Engineer: What surface of the target does the binder cover?

Analyst: The target is a bacterial muconolactone isomerase domain-containing protein, and the binder, a nanobody, covers parts of two helices and the neighbouring strands and loops. The patch mixes small nonpolar side chains with polar and charged ones. Every structure and binding verdict here is a prediction from a modelled interface, and none is measured.

Engineer: The target sequence is: MLVMGIFKLRKPAGMSDKEFYTVWQKESEAAMEAVRQGAIKAVWKAAGNPWVIAVIDVGSGDDIDHALQGLPIWRMGYQQMVESIEWIPLRPYENWAEDLKRLAAEAA

The starting nanobody, numbered sequentially rather than by an antibody scheme, is: EVQLQASGGGFVQPGGSLRLSCAASGSILSLYYVGWFRQAPGKEREFVSAISNSDSSYSYYADSVKGRFTISRDNSKNTVYLQMNSLRAEDTATYYCAPFDFFKLPSEIEYWGQGTQVTVSS

Predicted complex (target, then binder):
């Protein structure tokens, strides 16, 4: 199952810019390796916002929670850097295109 | 700590099949993912396949092996298997199994074990 995650980061009160960007740097290295291994299908940094958008392939919600716990931010105890995560389940657009053929034919 | 040992390699002709085994020294259930990796001479170690310990046993494959390789898990035997079918010369490598995590760099894996050699040649 493909799921898109929108990670909204925020520097916690009392954290230096150096510490914030250093932890994010370690996170970015892990994300790029996950892309090479095929676990992350694609990842982007939102331009103009401290957000990371990733599409991952998982079997269930259990895999999502396990994947989060494996991230450097989680492993290093910096979860407070993540303000929120929005999870959006995805379908291949080709599958929706096939549905549309049926739906258009059945519509009055 | 669970240690993993790969075995079952051998010499096979193109189009042939082999099944590799990854035996755990402790409970394999303590590892959320077990992965297979391979390294050909002069090349970097690369991901081959992984399996989760979830009820669905969700499986992952590198594009180069999809449709030819099948990963499976037998918890009663404390073992993960890699069934390799339609083998090609480019599959020749030393194969390793290790604890897998999508967000852990290969350089962070402390022990790879001896590996098992797979040679595909006519």
């Amino acid at each position: 199952m493909l799921v898109m995650g929108i990670f909204k980061l925020r520097k916690p009160a009392g954290m230096s810019d150096k510490e914030f960007y250093t932890v994010w740097q370690k996170e970015s290295e892990a994300a790029m390796e996950a892309v090479r291994q095929g676990a992350i299908k694609a990842v982007w940094k939102a331009a103009g916002n401290p957000w990371v958008i990733a599409v991952i392939d998982v079997g269930s919600g259990d895999d999502i929670d396990h994947a989060l716990q494996g991230l450097p931010i989680w492993r290093m105890g910096y979860q407070q850097m993540v303000e929120s995560i929005e999870w959006i389940p995805l379908r291949p657009y080709e599958n929706w295109a096939e549905d549309l053929k049926r739906l258009a034919a059945e519509a009055a | 700590e669970v240690q993993l040992q790969a075995s079952g390699g051998g010499f096979v002709q193109p189009g042939g099949s082999l099944r590799l085994s990854c035996a755990a020294s402790g409970s394999i259930l303590s590892l959320y993912y077990v992965g297979w990796f391979r390294q050909a001479p002069g090349k970097e170690r690369e991901f081959v396949s992984a399996i989760s310990n979830s009820d669905s046993s969700y499986s992952y494959y590198a594009d180069s092996v999809k449709g030819r390789f099948t990963i499976s898990r037998d918890n009663s035997k404390n073992t993960v298997y890699l069934q390799m079918n339609s083998l090609r010369a480019e599959d020749t490598a030393t194969y390793y199994c290790a604890p897998f995590d999508f967000f852990k760099l290969p350089s962070e894996i402390e022990y790879w074990g001896q590996g098992t050699q797979v040679t595909v040649s006519s």

Judge the first step, Asp101Asn/Glu108Gln in the binder's CDR3: does predicted binding drop?

Analyst: Yes, it drops. Binder Glu108 forms a salt bridge with target Arg75, while Asp101 only grazes target Gln37 and Gly70. With both acids turned into amides, the variant cannot be placed reliably. Losing negative charge near the arginine is a plausible cause, though the two swaps cannot be separated.

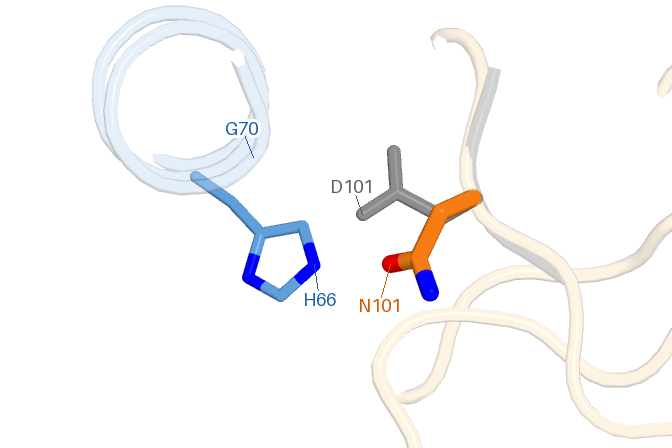
Asp101Asn overlaid on the earlier pose near target His66 and Gly70, with the old side chain gray, the new one orange and target residues blue. Dashes in these pictures mark polar contacts in a single prediction; the discussion ignores those that don't recur across predictions.

Engineer: Might Phe102Ile, also in CDR3, be expected to bind more poorly?

Analyst: No; binding should be similar. The phenylalanine rests against target Ala39, and isoleucine keeps that contact while also reaching Ala67. These alanines seem to accept either hydrophobic shape. The starting design remains the current lead.

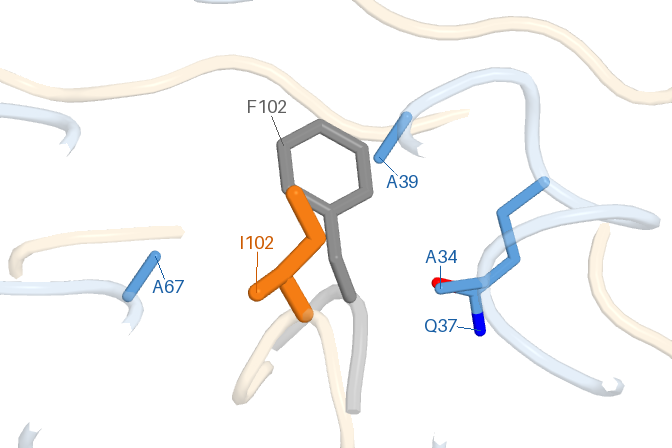
Phe102Ile with target Ala34, Gln37, Ala39 and Ala67.

Engineer: Rate Tyr32Pro/Tyr58Phe, in CDR1 and CDR2: helps, hurts or neutral?

Analyst: It hurts predicted binding. Binder Tyr32 hydrogen-bonds to target Asp63 and leans on His66. Binder Tyr58 lies along target Asp57, Val58 and Gly59, hydrogen-bonding to Asp57 and the backbone of Met1. The variant has no dependable pose. Both hydroxyls are gone and proline constrains the loop, so either swap could be responsible.

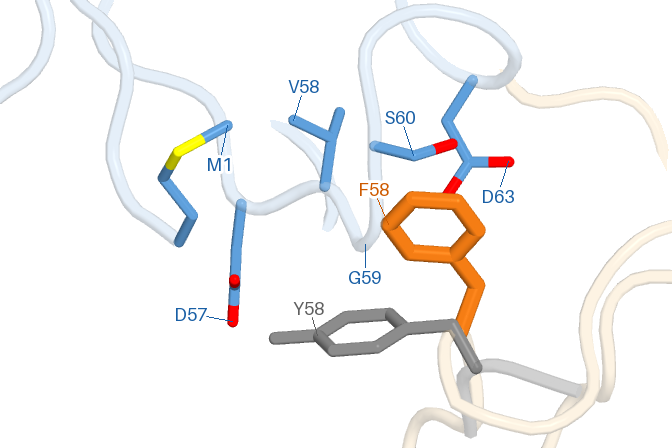
Tyr58Phe overlaid on the earlier pose, with target Met1, Asp57, Val58, Gly59 and Asp63.

Engineer: Relative to the current lead, is Tyr58His a tighter or looser binder?

Analyst: Tighter, by prediction. Histidine gives up the bond to target Met1 but keeps the one to Asp57 and still lies along Asp57 through Gly59. A compact polar ring may suit this acidic edge, although the contacts alone don't explain the gain. This becomes the current lead.

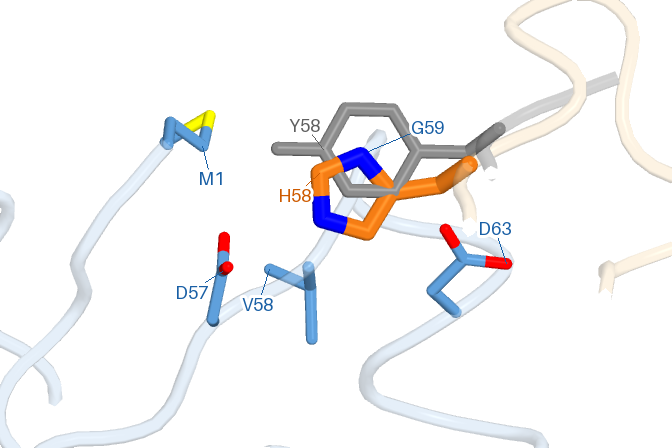
Tyr58His with target Met1, Asp57, Val58, Gly59 and Asp63.

Engineer: If Ser52His/Phe103Tyr were made, in CDR2 and CDR3, would you call the result stronger or weaker?

Analyst: Much weaker in the model. Binder Ser52 just brushes target Asp63, and Phe103 sits among target Ala30, Ala34, Ala67, Gly70 and Leu71. No convincing arrangement emerges for the variant. Histidine may crowd its site, or tyrosine may force a hydroxyl into nonpolar surroundings.

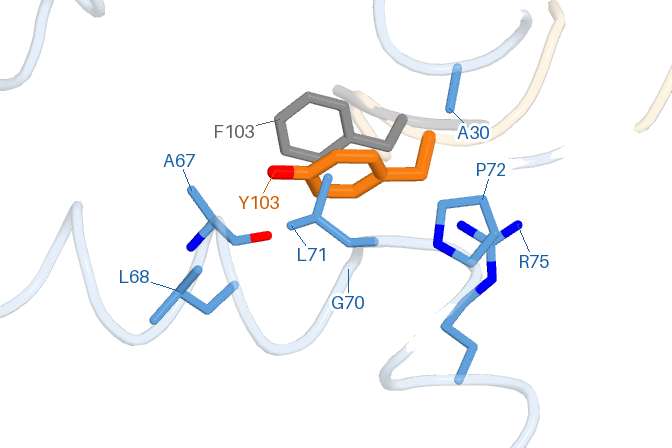
Phe103Tyr overlaid on the earlier pose, with target Ala30, Ala67, Gly70, Leu71 and Arg75.

Engineer: Judge Ser54Ile in CDR2: does predicted binding drop?

Analyst: Yes, sharply. The serine makes only glancing contact with target Ser60 and Asp63, yet with isoleucine the binder's position becomes uncertain. A bulky, greasy group probably sits badly against this polar, acidic spot.

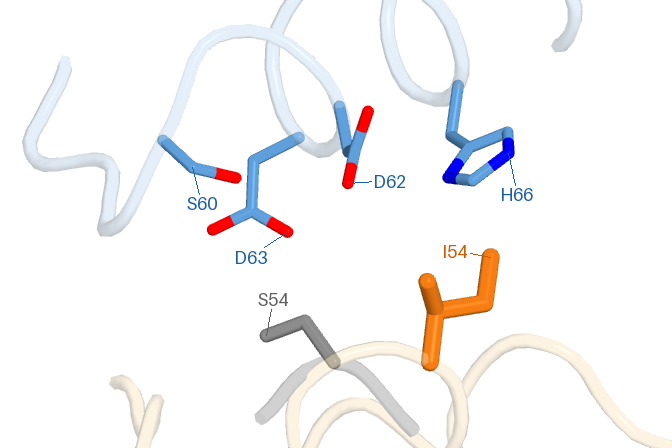
Ser54Ile with target Ser60, Asp62, Asp63 and His66.

Engineer: Might Glu108Lys be expected to bind more poorly?

Analyst: Yes, poorer binding is expected. The glutamate's salt bridge to target Arg75 disappears, and lysine, now carrying the same charge as the arginine, finds no lasting partner. Binder Asp101 pairs with Arg75 instead, but apparently cannot make up the loss.

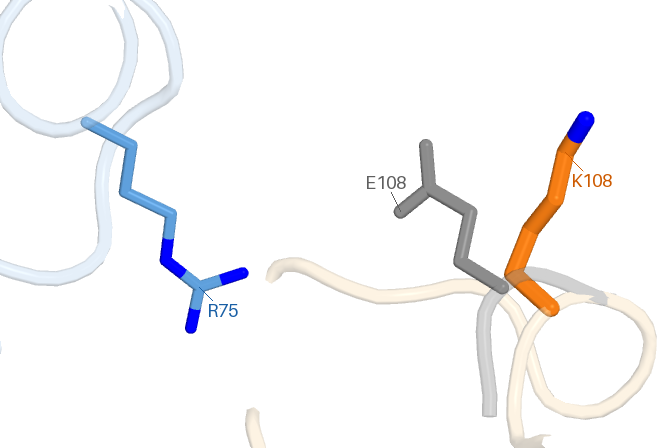
Glu108Lys with target Arg75.

Engineer: Rate His58Glu: helps, hurts or neutral?

Analyst: It hurts predicted binding badly. The histidine's hydrogen bond to target Asp57 and its ring contact along Asp57 through Gly59 give way to a complex the model cannot resolve. Glutamate would put a negative charge beside that aspartate, so repulsion is a likely reason.

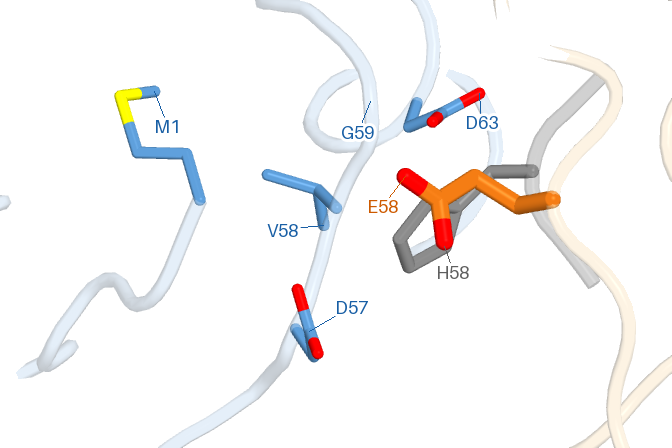
His58Glu with target Met1, Asp57, Val58, Gly59 and Asp63.

Engineer: Is Tyr32Gln/Phe103Leu tighter or looser than the current lead?

Analyst: Far looser, the prediction says. In the current lead, binder Tyr32 rests on target His66, and Phe103 occupies the alanine-rich patch beside target Leu71. With both rings replaced, there is no trustworthy pose. Lost surface contact may matter, but I can't assign it to one position.

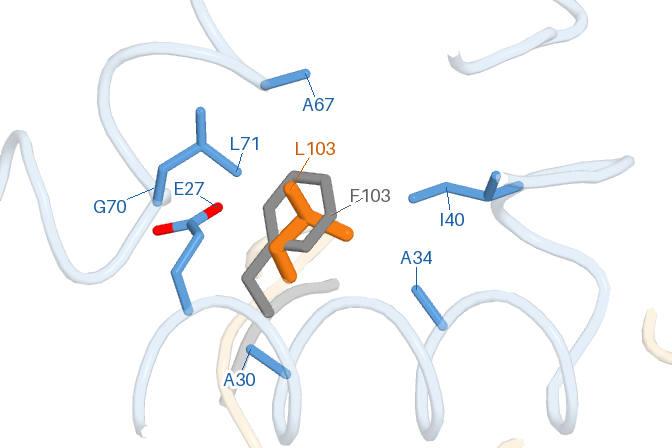
Phe103Leu with target Ala30, Ala34, Ile40, Ala67, Gly70 and Leu71.

Engineer: If Phe102Arg were made, would the result be stronger or weaker?

Analyst: Weaker, as computed. The phenylalanine touches target Ala39, whereas the arginine variant finds no well-defined placement. Since isoleucine is tolerated here, the site seems to want a nonpolar group, and an alanine offers nothing to offset a buried charge.

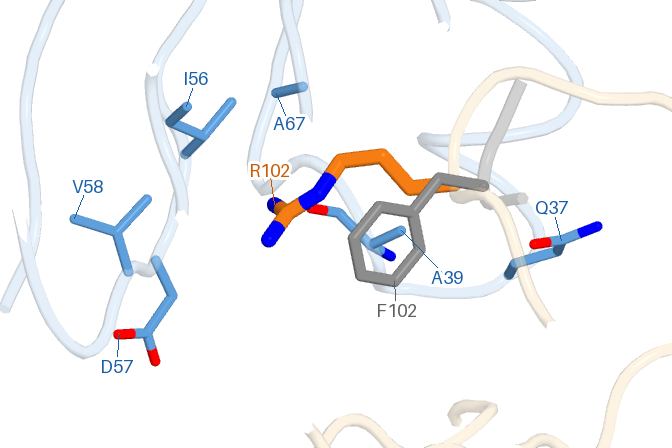
Phe102Arg with target Gln37, Ala39, Asp57, Val58 and Ala67.

Engineer: Judge Ser54Val: does predicted binding drop?

Analyst: Yes, steeply. Serine's light touch on target Ser60 and Asp63 is again replaced by an uncertain pose. Valine is smaller than isoleucine, but both branch close to the backbone and lack a hydroxyl. That suggests the position needs something small or polar, perhaps partly to preserve the loop's shape.

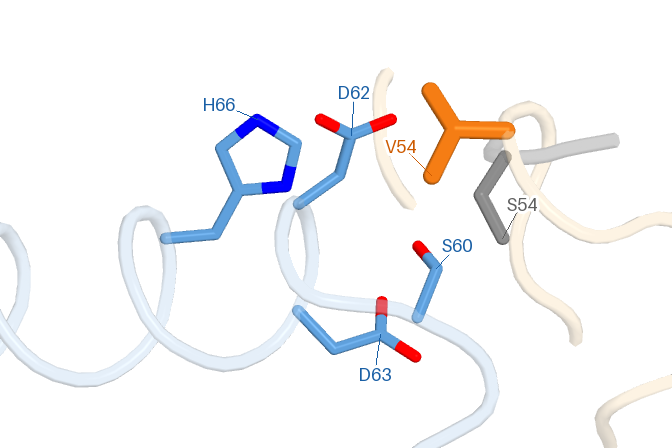
Ser54Val with target Ser60, Asp62, Asp63 and His66.

Engineer: Might Ser52Asn/Phe100Trp, in CDR2 and CDR3, be expected to bind more poorly?

Analyst: No; it should bind much better. Where binder Ser52 only skims target Asp63, asparagine reaches far enough to donate a hydrogen bond. Tryptophan lies against target Gln37 as the phenylalanine does, with a broader ring. Binder Ser56 loses its contact with target Gly59. Either swap or both could supply the gain, and both enter the current lead.

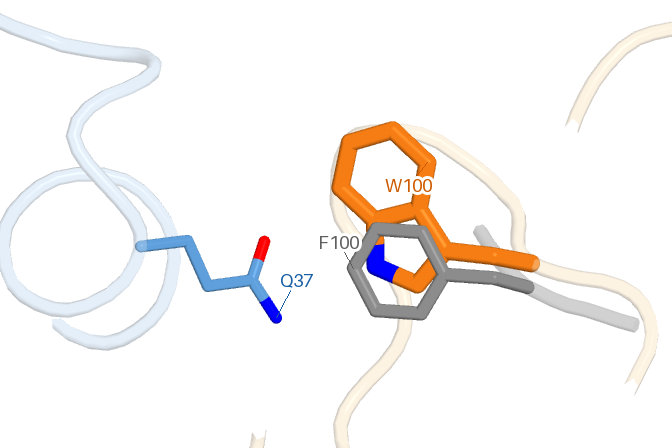
Phe100Trp with target Gln37.

Engineer: Rate Phe103Gly: helps, hurts or neutral?

Analyst: It helps, according to the model. The phenylalanine here touches target Ala30, Ala31, Ala34, Ile40, Ala67, Gly70 and Leu71. Glycine surrenders all that, and binder Pro106 loses its hold on target Glu33. In exchange, both Gly103 and binder Asp101 make backbone hydrogen bonds to target Gln37. Removing the side chain may let the loop settle around that glutamine. Gly103 joins the current lead.

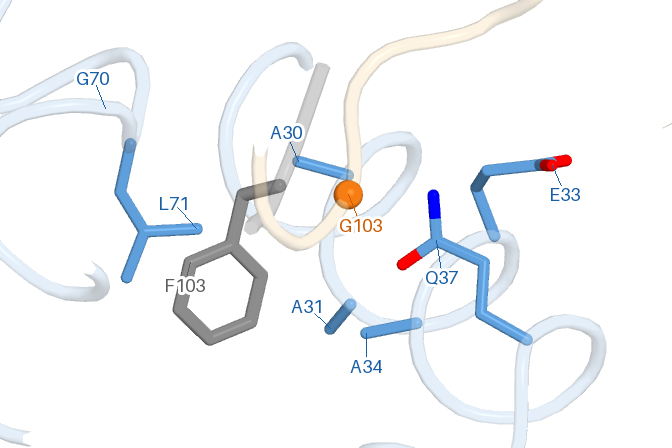
Phe103Gly with target Ala30, Ala31, Glu33, Ala34, Gln37, Gly70 and Leu71.

Engineer: Relative to the current lead, is Gly103Leu/Leu105Ile tighter or looser?

Analyst: It is predicted to be much looser. The new Leu103 contacts target Ala34 and Leu71, but the backbone bonds from binder positions 101 and 103 to target Gln37 vanish. Binder Ile105 meets target Glu33 just as Leu105 does. This fits the idea that those bonds outweigh filling the patch, though the isoleucine could contribute to the loss.

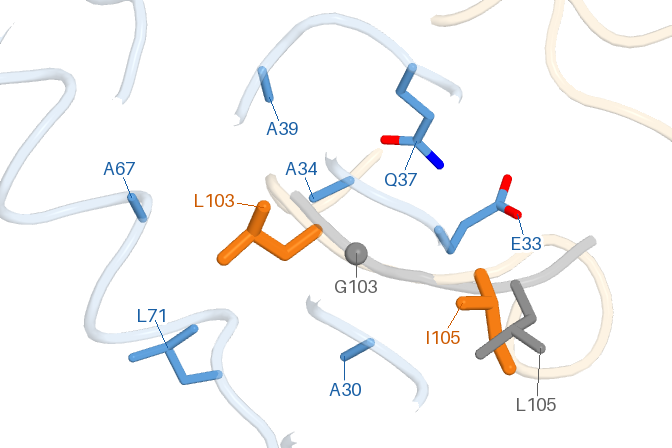
Gly103Leu/Leu105Ile with target Ala30, Glu33, Ala34, Gln37, Ala67 and Leu71.

Engineer: If Tyr33Arg were made in CDR1, would you call it stronger or weaker?

Analyst: Far weaker, by prediction. Tyrosine and arginine alike only brush target Asp63, His66 and Ala67, so the new charge gains no salt bridge. Elsewhere, binder Tyr32 loses its hydrogen bond to target Asp63 and binder Asp101 its bond to target Gln37, while binder Ser56 regains contact with target Gly59. Tyr33 may help hold the surrounding loops in place.

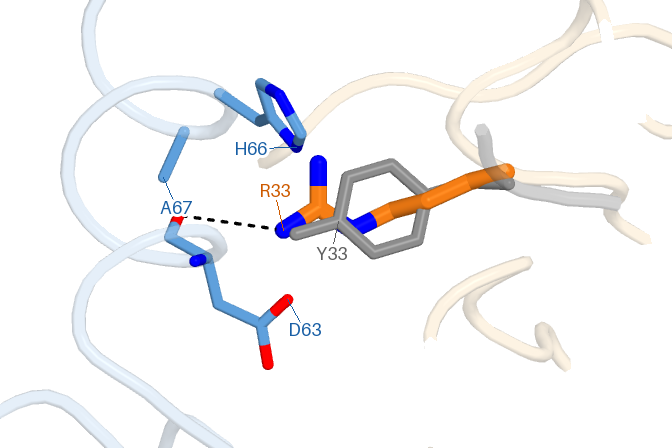
Tyr33Arg with target Asp63, His66 and Ala67.

Engineer: Judge Pro106Val in CDR3: does predicted binding drop?

Analyst: No, it holds steady. Proline and valine each make only marginal contact with target Glu33, so little seems to depend on that side chain. The current lead keeps its proline.

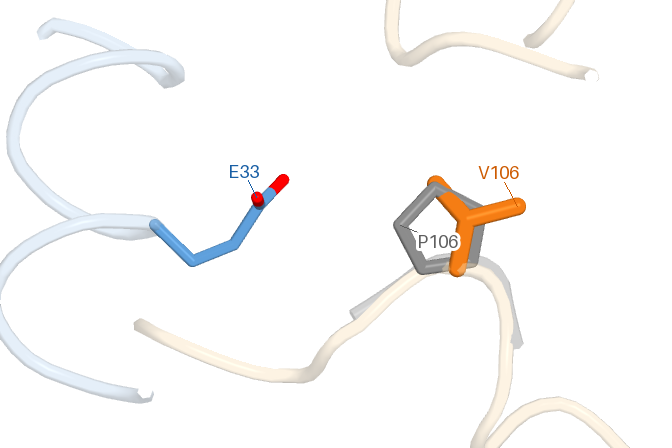
Pro106Val with target Glu33.

Engineer: Which design comes out best overall?

Analyst: The one carrying Ser52Asn/Tyr58His/Phe100Trp/Phe103Gly. It is predicted to bind far better than the start, with a confidently modelled interface.

Its sequence is: EVQLQASGGGFVQPGGSLRLSCAASGSILSLYYVGWFRQAPGKEREFVSAINNSDSSHSYYADSVKGRFTISRDNSKNTVYLQMNSLRAEDTATYYCAPWDFGKLPSEIEYWGQGTQVTVSS

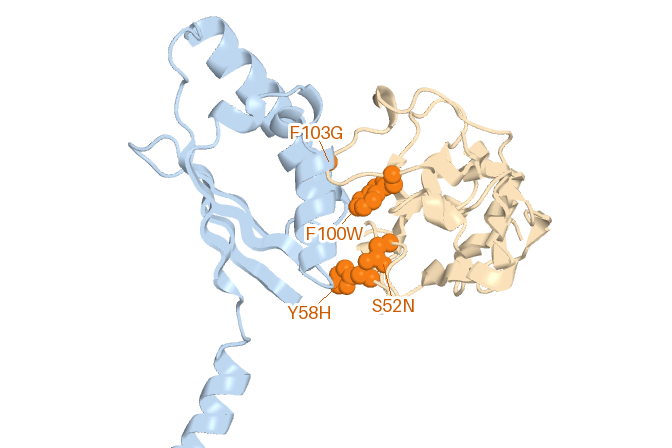
The whole final complex, with the target pale blue, the binder pale orange and the side chains that differ from the start as orange spheres.

Engineer: So what does this target want from a binder?

Analyst: The predictions favor hydrogen-bond donors facing its aspartates: binder Tyr32 and Asn52 at target Asp63, and binder His58 at target Asp57, whose backbone also bonds to binder framework Tyr60. Around target Gln37, they favor the binder's aromatic Phe47 and Trp100, along with glycine at 103, which appears to permit backbone bonds from CDR3. Binder position 102 suits a hydrophobic side chain against target Ala39 and Ala67, binder Leu105 covers target Glu33, and position 108 suits an acid facing target Arg75.

On the binder, they favor keeping Tyr33 and Ser54 despite their slight contacts, while position 106 accepts proline or valine. They weigh against branched hydrophobes at 54, an acid at 58, positive charge at 33, 102 or 108, and refilling position 103 at the cost of the bonds to target Gln37.